Researcher: The target is a glyoxalase/bleomycin resistance/extradiol dioxygenase family protein from Desulfobacterales, possibly just one domain of it: MKINSLYPVIGTKNIESSRAFYAEHFDMETTFDSDWYASMKTKGDSGFELAFLDYTHPSVPVAFQVEGKGVLINIEVADVDQVYDRLGNKGVEMVLDIRSEEWGQRHFIIQDPNGILVDVIQNIEASGEYAAQYQ

The starting design is a 78-residue minibinder: GKKYRLVEVSSKNREALPPPSLVHLALRILEKKLEESDSDDEDEEVSVLMPVHGDFSALFTMSRKGVAKAKLYEKVEV

Structure prediction before any mutation:
């Protein structure tokens, strides 16, 4: 089986603020813009996609016309401290302050305009008892 | 025979709204049109008219430096 594309579509009433948040803070490129749907992708060769839909859209079955929840967005970056400093200077509030985990990830967590957690992660060298497992 | 014209409708007309999968199909068509163009004109626009359902359609447009957008239409007997 070959998958040709994969893009999560998150139900929200906050289309423009969601688009603006990821464009401003993660330099994501807007590919489609409207008051009922916005689609975005990461710049460069990666091109990972994320989209926001007015969840009352008629193509959504009625029982599922609810705000998107139970989703976390994980964004792996080359330099998490640079991102942390930039977002902090813009007044973005941290849900989890930046820290290094023993298993080899340095990260912080914020909320987007929908209350969805965004975990911003840099993979780093593991420490202590975990370092031996990374062969 | 009967005559028809396209009348622009607002996004508040929920029946006129393209589903996300149709939006992405339109974007792929537009990207291909721009790739096949030999022009370096940043303002060059390409478009595609996509049927939605019933008498509704959407005109998608894109330029090399612009965000893709849509205008929504209903086919109306004149």
């Amino acid at each position: 089986m070959k998958i040709n594309s994969l893009y999560p579509v998150i139900g929200t009433k906050n289309i423009e603020s969601s688009r603006a948040f990821y464009a401003e803070h993660f330099d994501m490129e807007t590919t489609f813009d409207s008051d009922w749907y916005a689609s975005m992708k990461t710049k460069g060769d990666s091109g990972f996609e994320l989209a926001f839909l007015d969840y009352t859209h008629p193509s959504v079955p009625v029982a599922f016309q609810v705000e998107g929840k139970g989703v976390l967005i994980n964004i792996e970056v080359a330099d998490v401290d640079q991102v942390y400093d930039r977002l902090g200077n813009k007044g973005v509030e941290m849900v989890l302050d930046i820290r290094s985990e023993e298993w080899g990830q340095r990260h912080f967590i914020i909320q987007d305009p929908n209350g969805i957690l965004v975990d911003v992660i840099q993979n780093i060298e593991a420490s202590g008892e975990y370092a031996a497992q990374y062969q | 025979g009967k005559k028809y014209r396209l009348v622009e409708v607002s996004s508040k007309n929920r029946e006129a709204l393209p589903p996300p999968s149709l939006v992405h199909l339109a974007l792929r068509i537009l990207e291909k049109k721009l790739e096949e163009s030999d022009s370096d004109d940043e303002d060059e626009e390409v478009s595609v008219l996509m049927p939605v359902h019933g008498d509704f359609s959407a005109l998608f447009t894109m330029s090399r430096k612009g965000v893709a957008k849509a205008k929504l239409y209903e086919k109306v007997e004149v």

How does it sit?

Modeller: All structures and outcomes here are computed rather than measured. The binder's first helix lies across target strands bearing Phe32 and Tyr37. The loop before that helix meets the target's Trp36 and Thr56 to Pro58, while the fourth strand pairs with the backbone of target Thr31 and Asp33. Each mutant carries swaps in the binder and is compared with the parent, the best design so far.

Researcher: What happens with S11D and F60D?

Modeller: The predicted effect is strongly negative. In the parent, binder Ser11 hydrogen-bonds to target Asp35, and binder Phe60 rests against target Phe32. The mutant cannot be placed reliably, but a carboxylate beside an acid and another beside an aromatic ring could both be costly.

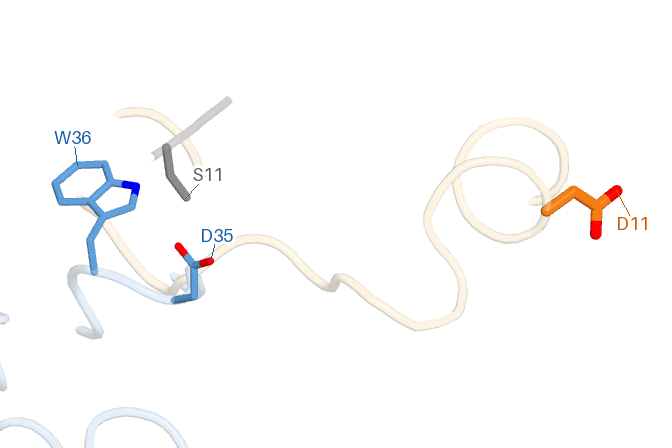
S11D laid onto the parent's pose near target Asp35 and Trp36, with the old side chain gray, the new one orange and target residues blue. These views use one predicted model apiece and draw its polar contacts as dashes; the text counts only contacts that most of the models share.

Researcher: And R14L, L27M and F60W?

Modeller: That mutant is inferior by the score. Binder Met27 and Trp60 keep their predecessors' partners. Binder Leu14 still touches target Pro58 but cannot make arginine's hydrogen bonds to target Thr56, a plausible cause, though the swaps are not separated.

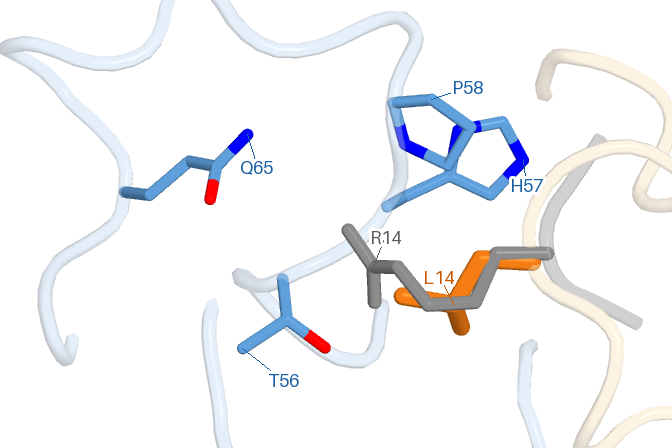
R14L beside target Thr56, His57 and Pro58.

Researcher: How about P20V with S21K?

Modeller: The predicted effect is about neutral, so the parent stays. Valine keeps proline's contacts with target Tyr37 and Leu53 but misses target Val9, and lysine gives up serine's faint touch on target Tyr7. Some packing against target Thr30 to Phe32 also goes, apparently at little net cost.

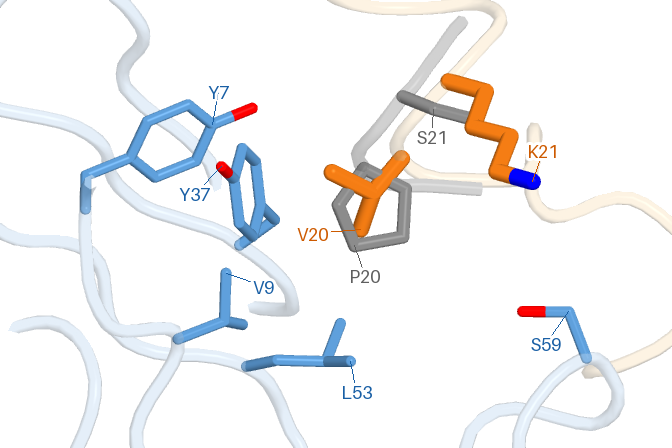
P20V and S21K near target Tyr7, Val9, Tyr37 and Leu53.

Researcher: What do K69L and A70L do?

Modeller: Their predicted effect is negative. Binder Leu70 reaches target Trp36 as well as Phe32, but binder Lys69's salt bridge to target Asp33 disappears. The binder's Ser11, Val23 and Leu27 also lose contacts, so either the missing charge or the added bulk may unsettle the fit.

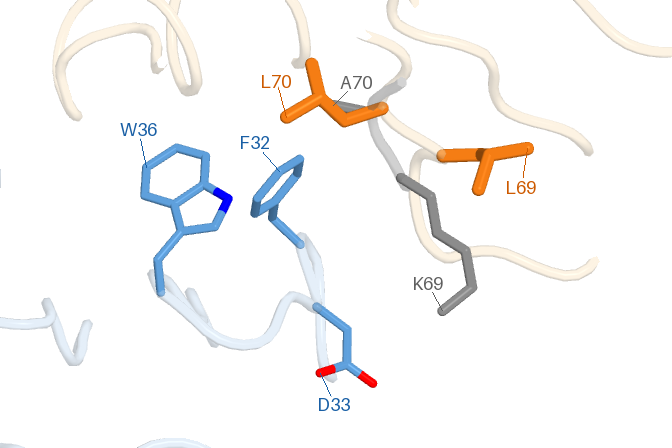
K69L and A70L with target Phe32, Asp33 and Trp36.

Researcher: L27M with V67A?

Modeller: This one is superior by the score and becomes the parent. Methionine lies against target Thr31 and Phe32, as leucine does. Alanine keeps target Thr30 and Phe32 while trading target Asp33 for Thr31. A flexible side chain and a smaller one may settle more easily against this strand.

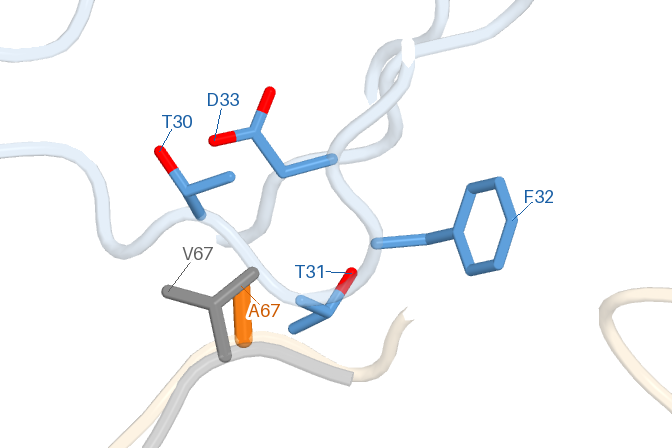
V67A beside target Thr30, Thr31, Phe32 and Asp33.

Researcher: What about P19N and R64K?

Modeller: The predicted effect is negative. Binder Asn19 leans on target Ser59, which proline only grazes, and neither residue at binder position 64 has a lasting contact. Binder Pro18 gains a backbone hydrogen bond to target Trp36, but binder Val23 leaves that ring and binder Ser11 releases target Asp35. Those losses may outweigh the gains.

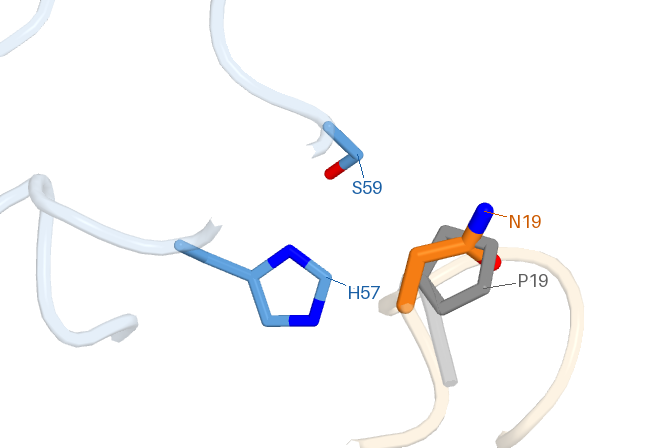
P19N near target His57 and Ser59.

Researcher: And P19N with M62K and K75L?

Modeller: Here the predicted effect is positive, and all three swaps carry forward. Binder Asn19 only brushes target His57 and Ser59, like proline, and binder positions 62 and 75 have no steady partner before or after. The contacts don't explain the gain. Since P19N occurs in both mutants, its companions appear to make the difference.

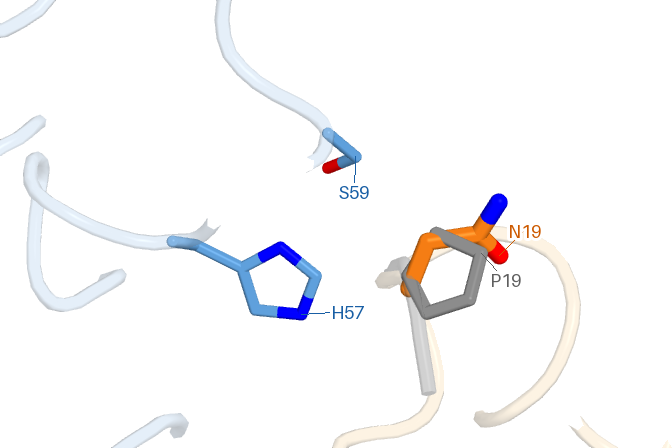
P19N with target His57 and Ser59.

Researcher: How do H24R and F60H fare?

Modeller: The mutant is far inferior by the score. The parent's His24 nestles against target Tyr7 and Tyr37, hydrogen-bonding to the latter, while its Phe60 meets target Phe32. No dependable pose emerges for the mutant. Arginine may be too long for the tyrosine site, or histidine too polar to replace phenylalanine.

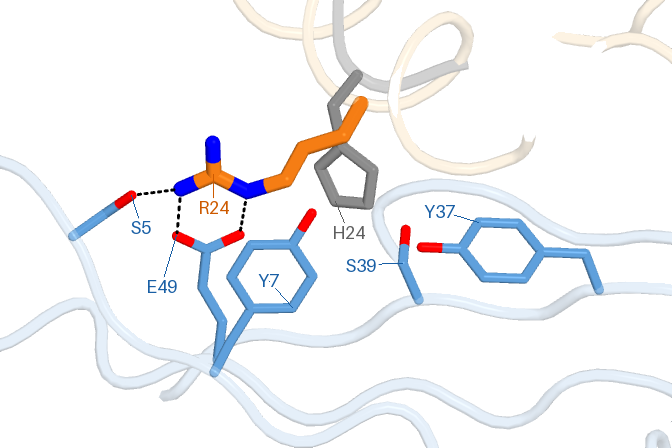
H24R near target Tyr7, Tyr37 and Glu49.

Researcher: R14N and P18I?

Modeller: Their predicted effect is strongly negative. In this parent, binder Arg14 forms a salt bridge with target Asp54, hydrogen-bonds to target Thr56 and lies on target Pro58. The short, neutral asparagine does none of this, whereas isoleucine preserves proline's contacts. Nearby residues find new packing, but binder Ser11 and Leu17 lose their partners, suggesting a rearranged loop.

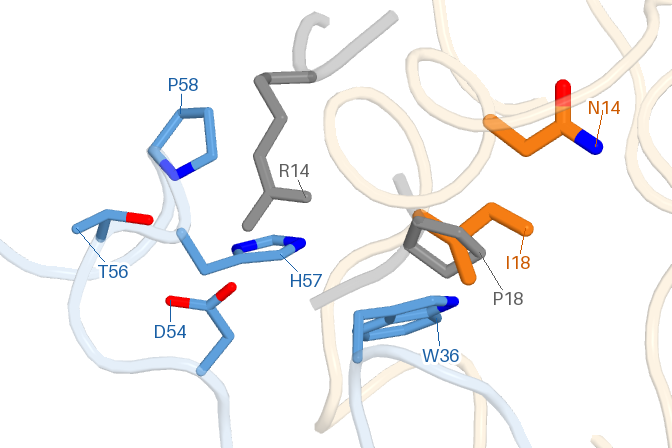
R14N and P18I among target Trp36, Asp54, Thr56, His57 and Pro58.

Researcher: What of R14L with L17M?

Modeller: By the score, it is far inferior. Binder Met17 retains leucine's contacts with target Trp36 and His57, while binder Leu14 keeps only target Pro58. That suggests hydrophobic packing cannot replace arginine's charged, hydrogen-bonding tip.

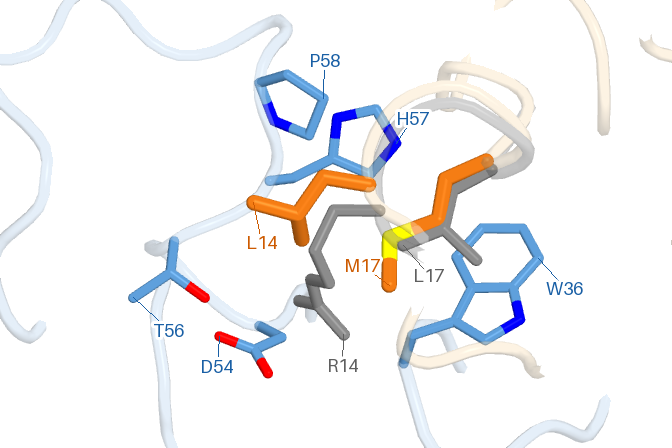
R14L and L17M with target Trp36, Asp54, Thr56, His57 and Pro58.

Researcher: N19D together with A70N?

Modeller: The predicted effect is negative, although the contacts stay the same. Binder position 19 still skims target His57 and Ser59, and binder position 70 still meets target Phe32. One possible cost is that asparagine's amide sheds water to sit against a nonpolar ring.

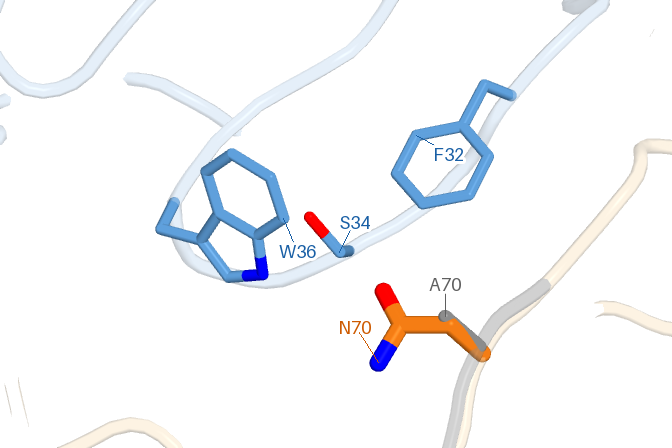
A70N beside target Phe32, Ser34 and Trp36.

Researcher: What comes of V23E and K69L?

Modeller: A large negative effect is predicted. Binder Val23 sits among target Phe32, Trp36 and Tyr37. Glutamate loses the tryptophan and hydrogen-bonds to target Ser39, while binder Leu69 touches target Asp33 without a salt bridge. Other contacts shift too, with binder His24 leaving target Tyr37 for Glu49. Burying a charge among aromatics and removing an ion pair could both hurt.

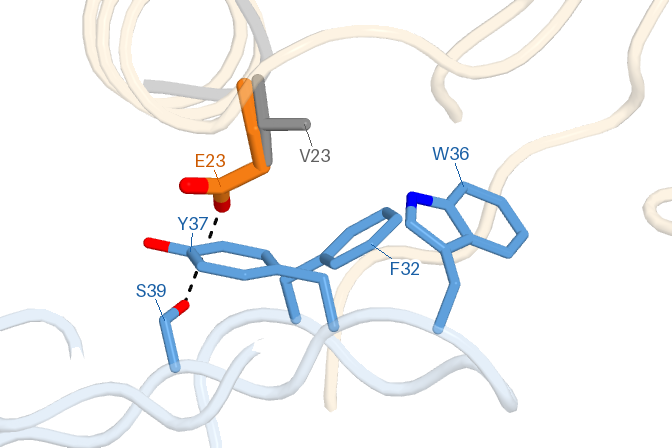
V23E among target Phe32, Trp36, Tyr37 and Ser39.

Researcher: And S11Y with F60I?

Modeller: The pair is inferior by the score. Tyrosine exchanges serine's hydrogen bond to target Asp35 for packing against target Ser34 and Trp36. Isoleucine still reaches target Phe32, but has no ring to offer it. Either change might be responsible.

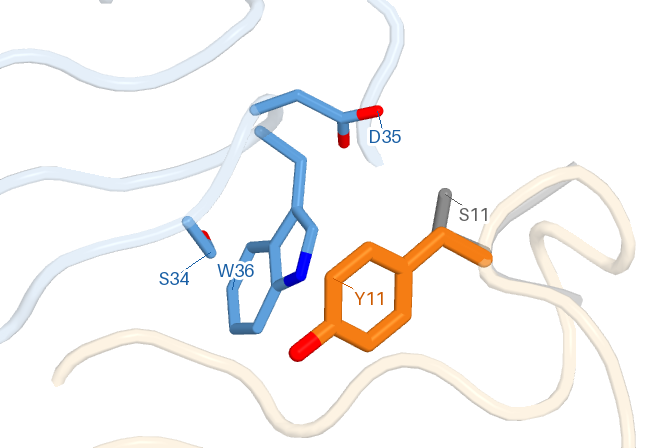
S11Y near target Ser34, Asp35 and Trp36.

Researcher: How about M27F and A67S?

Modeller: These have a negative predicted effect. Both positions lose target Phe32, with phenylalanine keeping only target Thr31 and serine only target Thr30. New contacts, including a salt bridge from binder Glu31 to target Lys41, do not appear to compensate. A rigid ring and a hydroxyl may fit this patch less well than methionine and alanine.

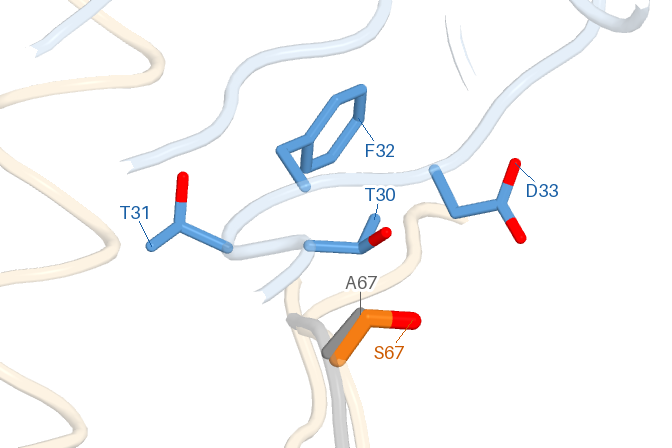
A67S beside target Thr30, Thr31, Phe32 and Asp33.

Researcher: R14Y with A68K?

Modeller: This mutant is far inferior by the score. Binder Lys68 keeps the backbone pairing with target Thr31 and Asp33, though binder Ala67 slips off target Phe32. Binder Tyr14 touches target Pro58 but lacks arginine's bonds to target Asp54 and Thr56, again a likely cost.

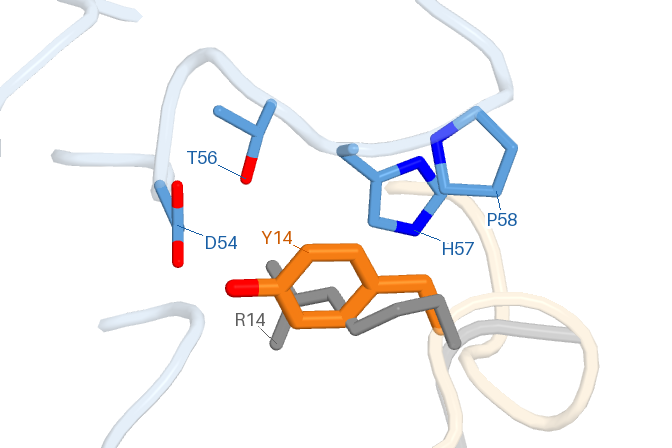
R14Y with target Asp54, Thr56, His57 and Pro58.

Researcher: What about L17F, V23I and F60I?

Modeller: The predicted effect is strongly negative. Binder Phe17 stays on target Trp36 but meets target His57 through a backbone hydrogen bond in place of packing. Binder Ile23 keeps valine's aromatic neighbours, binder Ile60 loses target Phe32, and binder Ser11 loses target Asp35. All three swaps remain hydrophobic, so shape probably matters here.

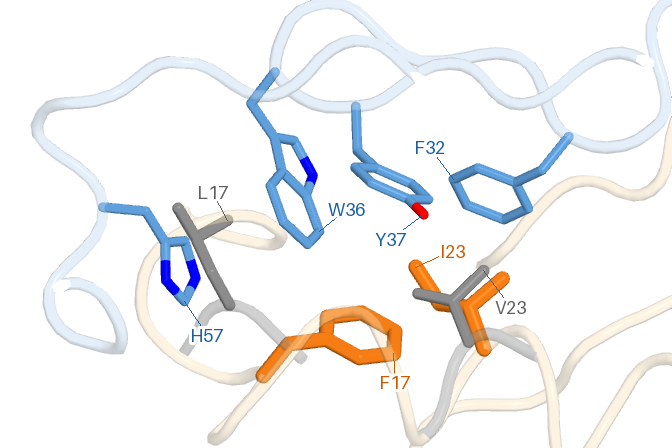
L17F and V23I among target Phe32, Trp36, Tyr37 and His57.

Researcher: And L25R with K33L?

Modeller: It is superior by the score, and both swaps are kept. These positions lie in the binder's first helix, and neither holds a steady contact with the target before or after. An effect on the helix itself is possible, but the interface offers no explanation.

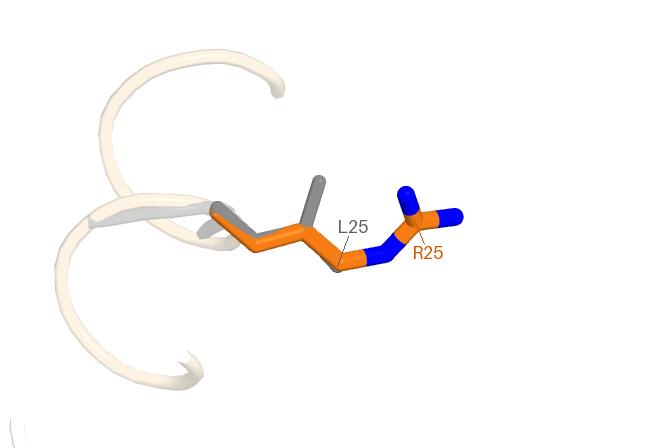
L25R, with no target residue close enough to be drawn.

Researcher: Which design is best overall?

Modeller: That last mutant, which is far superior to the start by the score and has a confidently predicted interface. It carries P19N, L25R, L27M, K33L, M62K, V67A and K75L: GKKYRLVEVSSKNREALPNPSLVHRAMRILEKLLEESDSDDEDEEVSVLMPVHGDFSALFTKSRKGAAKAKLYELVEV

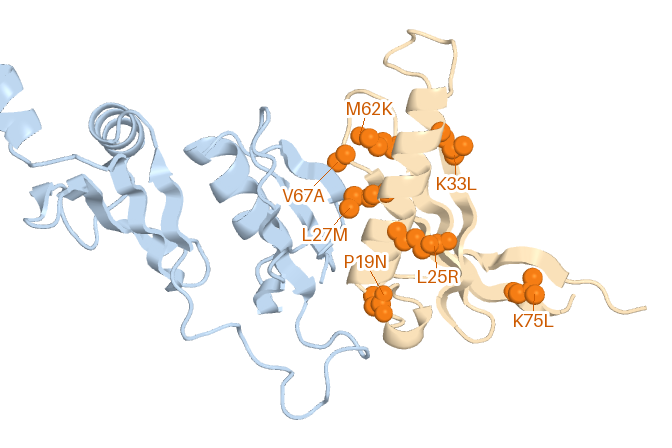
The whole final complex, with the target pale blue, the binder pale orange and side chains that differ from the start as orange spheres.

Researcher: So what does this target want from a binder?

Modeller: The swaps come in groups, so preferences at single positions are inferences. The predictions favor well-fitted nonpolar side chains around target Phe32, Trp36 and Tyr37. On the binder, that means aliphatic Leu17 and Val23, prolines at 18 and 20 (valine seems tolerated at 20), flexible Met27, aromatic Phe60, and small Ala67 and Ala70.

Around that patch, they favor matched polar partners: binder Arg14 for target Asp54 and Thr56, binder Ser11 for target Asp35, binder His24 for target Tyr37, and binder Lys69 for target Asp33, beside the backbone pairing at binder Ala68. Positions off the interface are worth varying too.

The predictions disfavor every mutant that replaces binder Arg14. They also weigh against charged or polar groups at binder positions 23, 60, 67 and 70, extra bulk around the aromatic patch, and trading a salt bridge or hydrogen bond for packing alone.